Minibinder variants against a carboxymuconolactone decarboxylase-like domain-containing protein

Target sequence: MTTTARLNWFKLVPKSFEAILAVNTSIASSTLGNVLLDYVYARVSQINGCAYCLDMHVRDLRKQGEEWQRINSLPTWRETSFFSERERAALAWAESLTRLADRHDEREAEFAALKANFSDLEIAELSVAIAQINTWNRLNVGMRVPVAAKPLA

Starting binder sequence: ETPVETDFRVMRILKKIFEKIVKGKGITDEQVNPLEAERILLRVFKSVKAQAQAKGLDLSKPEDLAYFKDYIPAAIRALIQEVVEAKAND

Modelled complex:
């Protein structure tokens, strides 16, 4: 029925767990904004198949007032007019860095879009955020961290 | 104090308040595990930051942080209850 966790990794390596969380505290202080970050986190979690992380970030988007149509369109964001140029640049970068092993080019089109919409500081913070959600996705998927059955409002 | 240092101090305060509430209510790690606890703390932290920015409050100042003295415990309690209720309905 429900998937059980392989290891309670956060109990076994509490110092590493705390260090990983400290990076999230730093990112949350950025000028990127929580809505943008949660869309990036949700999109990366969709690509990596992390149910725990996806559930969390979609709930967070809903609590921030995000409409279901935008959230539901996220996997197909390129085919909609629902995301700003700034959001599209961040999502493209997030997908590019998440599928890192699939491409070994310079990613110039994606980086150019970032430069048009974000400061250098914001690009660095966004890149750290993308790396960070990939870290969470790998740990939570690898250890099969379960997701409680709870309706999304 | 730098903005980063302020943020970590605020997060430590939130963690202490969370731990006090959990201990006082007898909430077990099975009811709210460490991952769920950190999700709660991060959500409250983000909310406090957003509200402080909107109101022009400086969280490094004790009087401005005190603006949230009732909000923080209430928000933490509400989020703990959401997690506990979700698991009771499984």
């Amino acid at each position: 029925m429900t998937t059980t966790a392989r290891l309670n990794w956060f109990k076994l390596v509490p110092k590493s767990f705390e260090a990983i969380l400290a990076v999230n505290t730093s990112i949350a202080s950025s000028t990127l904004g929580n809505v943008l970050l949660d869309y990036v986190y949700a999109r990366v979690s969709q690509i990596n198949g992390c149910a725990y992380c996806l559930d969390m970030h979609v709930r967070d988007l809903r609590k921030q007032g995000e409409e279901w149509q935008r959230i539901n369109s996220l996997p197909t964001w390129r085919e909609t007019s629902f995301f700003s140029e700034r959001e599209r640049a961040a999502l493209a970068w997030a997908e590019s860095l998440t599928r890192l092993a699939d491409r070994h080019d310079e990613r110039e089109a994606e980086f150019a879009a970032l430069k048009a919409n974000f400061s250098d500081l914001e690009i660095a913070e966004l890149s750290v955020a993308i790396a960070q959600i990939n870290t969470w996705n790998r740990l939570n998927v690898g250890m099969r961290v379960p997701v409680a059955a709870k309706p999304l409002a | 104090e730098t903005p980063v240092e302020t943020d970590f101090r605020v997060m430590r305060i939130l963690k202490k308040i969370f731990e006090k509430i959990v201990k006082g209510k007898g909430i077990t790690d099975e009811q709210v595990n460490p991952l769920e606890a950190e999700r709660i703390l991060l959500r409250v932290f983000k909310s406090v930051k957003a509200q402080a920015q909107a109101k022009g409050l400086d969280l490094s100042k004790p009087e401005d942080l005190a603006y949230f003295k009732d909000y923080i415990p209430a928000a933490i309690r509400a989020l703990i209850q959401e997690v506990v209720e979700a698991k009771a309905n499984d």

All structures and outcomes here are computed predictions of the interface, and none has been tested by experiment.

1. What does R39F do to the starting binder? R39, on binder helix 2, rests against target M56 and close to the positive charge of target R59. Result: The mutation is predicted to be advantageous, and this variant becomes the working design. F39 meets target Y52, M56 and W136, probably replacing charge repulsion with aromatic packing.

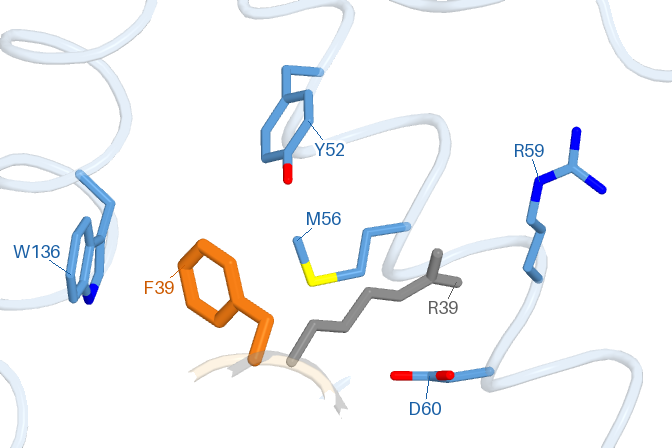
R39F, with the old side chain gray, the new one orange, and target Y52, M56, R59, D60 and W136 blue. These views use one predicted model apiece and draw its polar contacts as dashes; a bond that most other predictions lack is treated as absent in the text.

2. How does E38G fare next door? Binder E38 lies against target F17 and L21. Result: Predicted to be strongly advantageous, it joins the working design. Glycine only grazes those two residues, so the likely benefit is the removal of a charge from a hydrophobic patch.

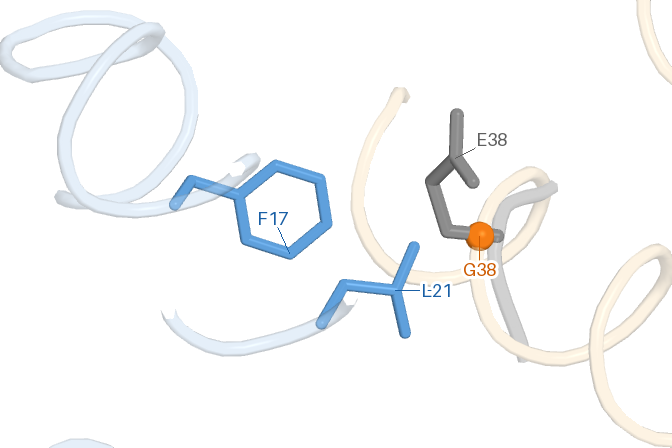
E38G beside target F17 and L21.

3. What happens with F8L/F39L/E82Q? Binder F8, on helix 1, touches target A22 and T25; F39 touches target M56 and W136; and E82, on helix 3, forms salt bridges with target K63 and K150. Result: The combination is predicted to be severely damaging and is dropped. L8 has no stable contact, L39 meets target Y52 and M56 but misses W136, and Q82 hydrogen-bonds to target K63. Lost aromatic packing and lost charge pairing may both contribute.

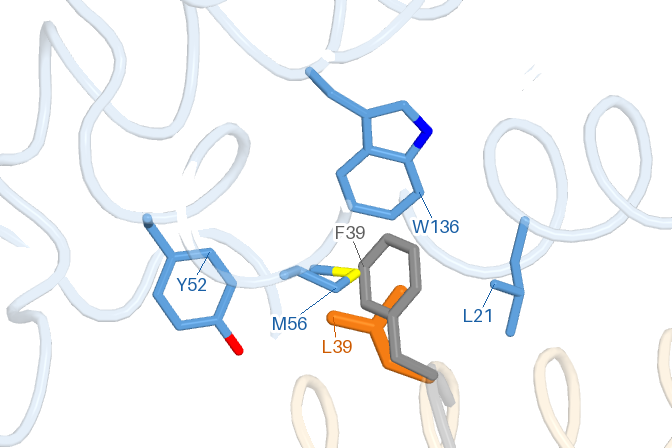
F39L among target L21, Y52, M56 and W136.

4. What is the effect of M11L? M11, on binder helix 1, leans on target T25. Result: M11 stays, as leucine is predicted to be severely damaging. L11 still reaches T25, but binder F8 loses target A22 and T25. The branched side chain may disturb how the helix sits.

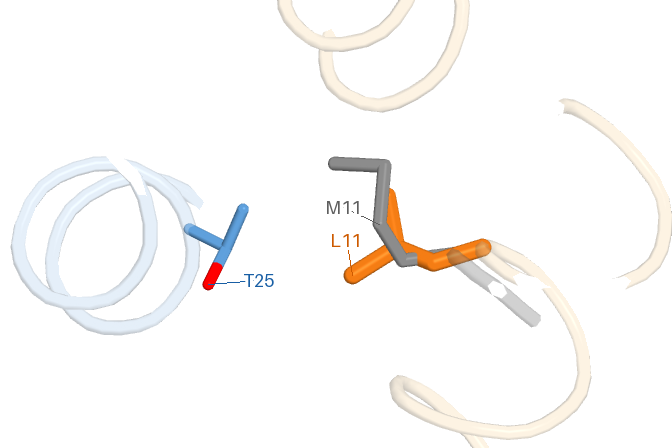
M11L beside target T25.

5. How does L42R compare? L42, on binder helix 2, sits against target N24. Result: This variant is predicted to be damaging and is set aside. R42 keeps that contact and adds a hydrogen bond, but binder M11 loses target T25 and binder K46 loses target A28. Fitting a long, charged residue here may cost more than the new polar contacts return.

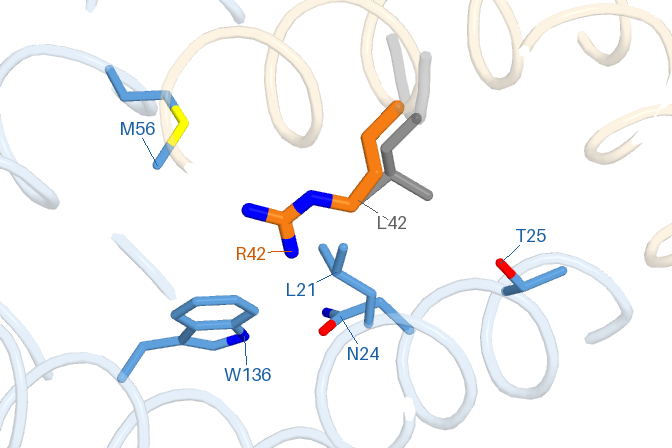
L42R with target L21, N24, T25, M56 and W136.

6. Does N89Q make a difference? N89, on binder helix 3, has no lasting target contact. Result: The mutation is predicted to be tolerated, without gain, and is not kept. Q89 merely brushes target A149 and P151, apparently too lightly to matter.

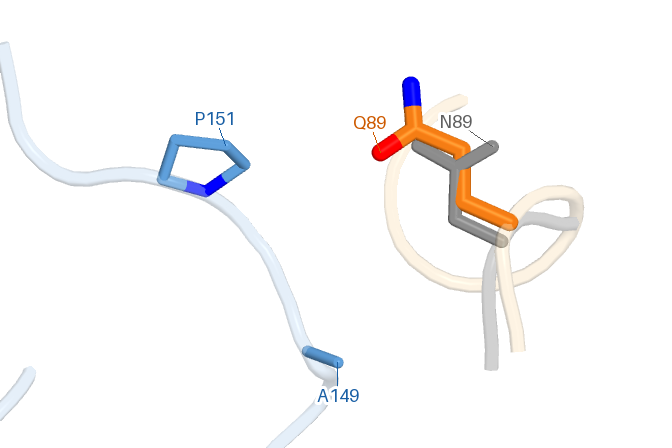
N89Q near target A149 and P151.

7. What follows from F45Y? F45, on binder helix 2, contacts target T25 and A28. Result: Tyrosine is predicted to be damaging here, leaving the working design unchanged. Y45 keeps target A28 but loses T25, and binder K46 slips off A28. The added hydroxyl may shift the ring in these surroundings.

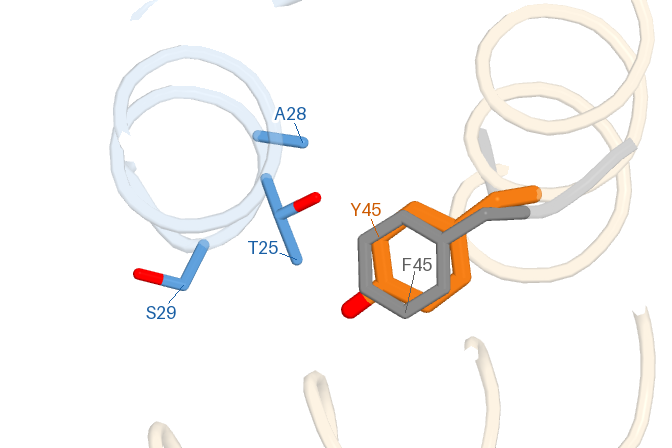
F45Y beside target T25, A28 and S29.

8. What does E82D change? Binder E82 pairs with target K63 and K150. Result: The shorter acid is predicted to be tolerated but no better, so E82 remains. D82 bridges only to target K150, suggesting that the link from this position to K63 is dispensable.

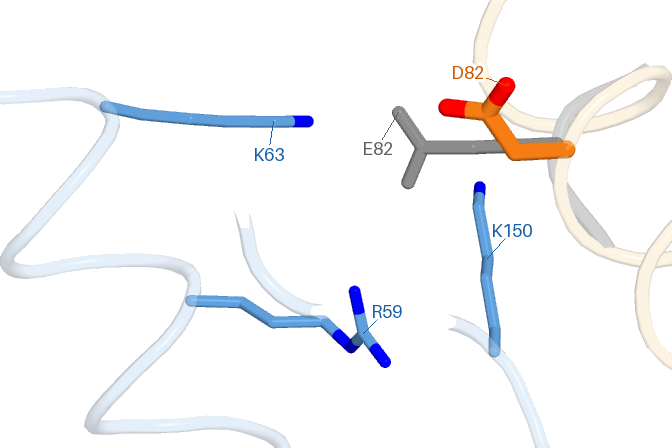
E82D with target R59, K63 and K150.

9. How does the binder respond to K46T? K46, on binder helix 2, lies along target A28 and N34. Result: Predicted to be damaging, the mutation is discarded. T46 retains N34 but loses A28, probably because threonine is too short to span both.

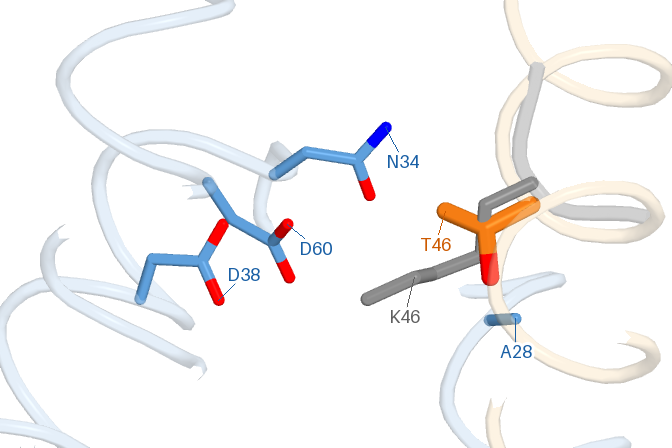
K46T with target A28, N34, D38 and D60.

10. What about K46R/D90N? Binder K46 touches target A28 and N34, while the binder's last residue, D90, touches target A148. Result: The pair is predicted to be advantageous, and both enter the working design. R46 keeps lysine's contacts and adds a backbone hydrogen bond with target N34 and salt bridges to target D38 and D60. N90 contacts target A148 and A149, hydrogen-bonding to the latter's backbone. Either mutation's polar contacts could explain the gain.

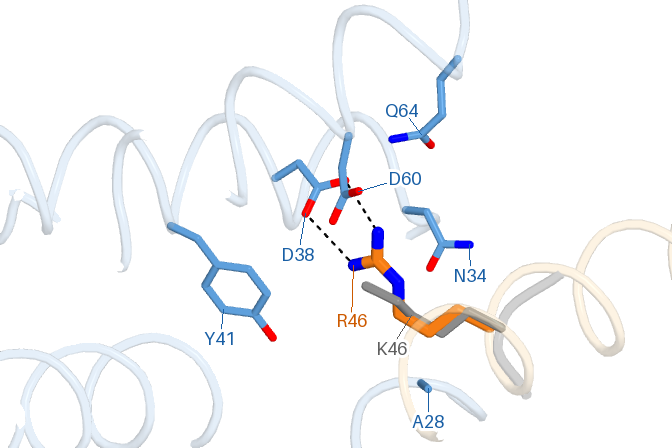
K46R among target A28, N34, D38, Y41, D60 and Q64.

11. What comes of L79E? L79, on binder helix 3, scarcely reaches target K63. Result: Glutamate is carried forward, since it is predicted to be advantageous. E79 forms a salt bridge with K63, and this charge pairing is the likely reason.

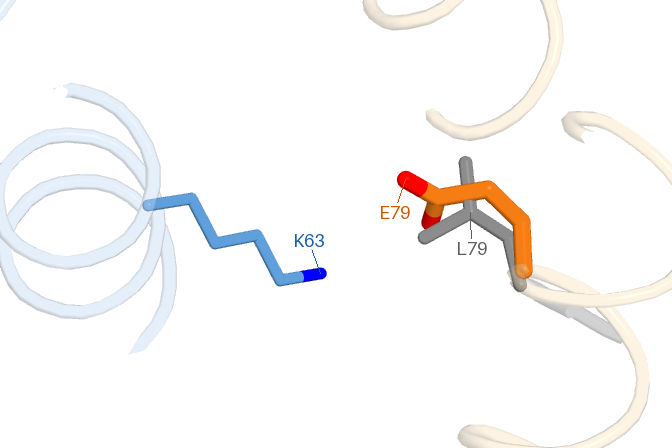
L79E beside target K63.

12. How does L35W affect the interface? L35, on binder helix 2, nestles among target F10, F17, Y52 and V145. Result: Tryptophan is predicted to be severely damaging, so leucine stays. W35 loses V145 but adds target W9, W136 and N140 and a hydrogen bond to Y52. Meanwhile, binder P34, R43 and A86 lose contact with target K11, D60 and K150, respectively. The bulky ring may lever the binder out of position.

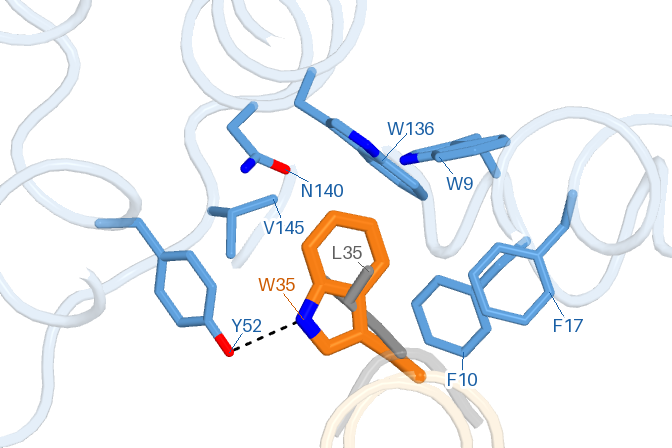
L35W among target W9, F10, F17, Y52, W136, N140 and V145.

13. Does K87I alter the prediction? K87, on binder helix 3, makes no consistent contact with the target. Result: The variant is predicted to be tolerated, about level with the working design, and is not adopted. I87 also lacks a steady partner, which probably explains why.

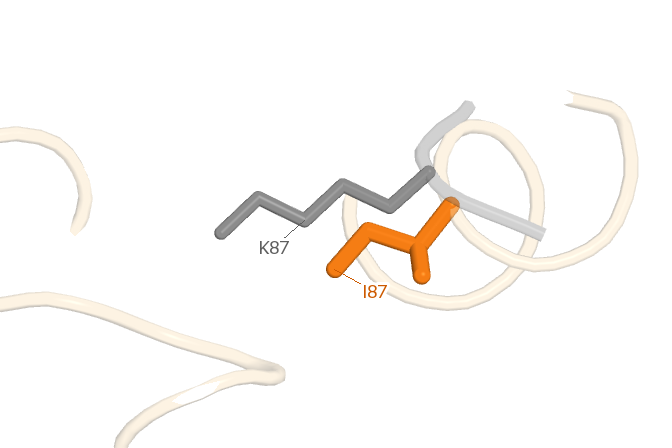
K87I, with no target residue near enough to draw.

14. Where does D7A/F45Y/A88E lead? Binder D7, on helix 1, hydrogen-bonds to target S29; F45 touches target T25 and A28; and A88, on helix 3, has no stable partner. Result: Together they are predicted to be advantageous, and all join the working design. A7 skims target T25 and S29, Y45 keeps only target A28, and E88 makes no lasting contact. Binder F8 gains target S26, and binder L35 gains target W136. F45Y alone was unfavorable earlier, so its companions or the altered background may compensate, but no single mutation can be credited.

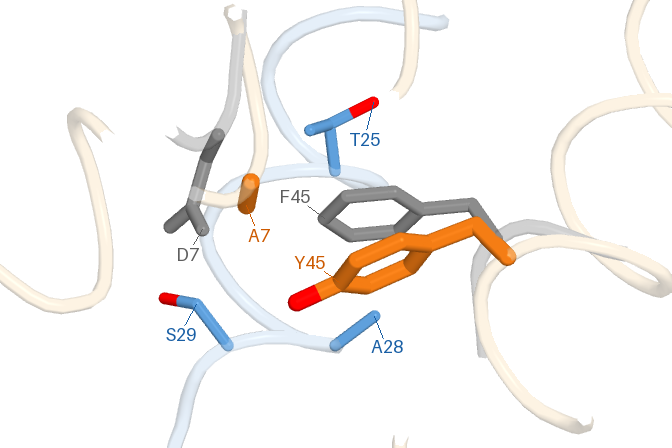
F45Y and D7A with target T25, A28 and S29.

15. What does P3A/D29E/A74K do? Binder P3, on helix 1, grazes target S29; D29, in a binder loop, brushes target K11; and A74, on binder helix 3, has no steady contact. Result: This set is predicted to be tolerated, with no clear change, and is left out. A3 and E29 keep the same faint contacts and K74 gains none, consistent with peripheral positions.

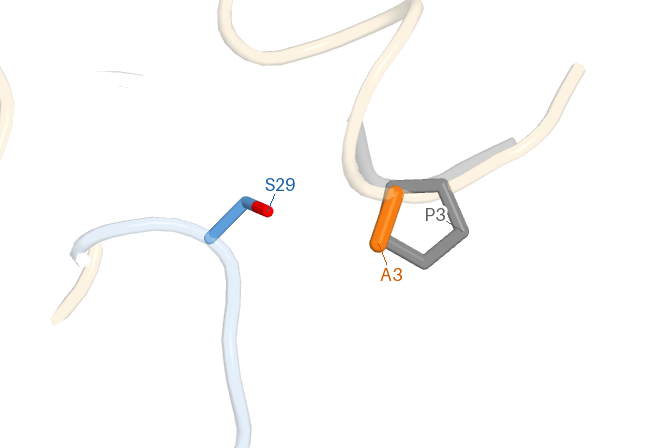
P3A near target S29.

The best design overall carries D7A/E38G/R39F/F45Y/K46R/L79E/A88E/D90N. Its interface is modelled with confidence and is predicted to be far better than that of the starting binder.

Final sequence: ETPVETAFRVMRILKKIFEKIVKGKGITDEQVNPLEAGFILLRVYRSVKAQAQAKGLDLSKPEDLAYFKDYIPAAIRAEIQEVVEAKENN

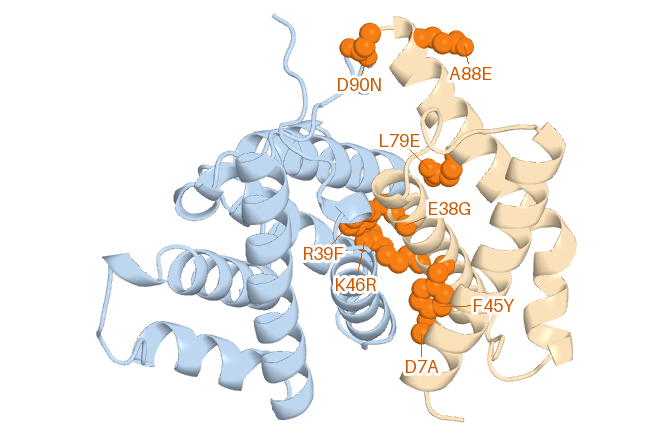
The final complex, with the target pale blue, the binder pale orange and side chains that differ from the start as orange spheres.

Against this target, the predictions favor an interface centered on binder helix 2. The target's hydrophobic patch suits a moderately sized leucine at binder position 35, a tiny, uncharged glycine at 38 and an aromatic ring at 39. Farther along, they favor leucine at 42 and a long, positive side chain at 46, near target N34 and D38. On either side, binder F8 and M11 cover target T25, while acids at binder positions 79 and 82 complement target K63 and K150.

The changes to avoid, by these predictions, are tryptophan at binder position 35, glutamate at 38, arginine at 39 or 42, leucine at 11 and threonine at 46. Tyrosine at 45 is supported only in combination, and extra contacts appear to be a poor trade when they displace packing elsewhere.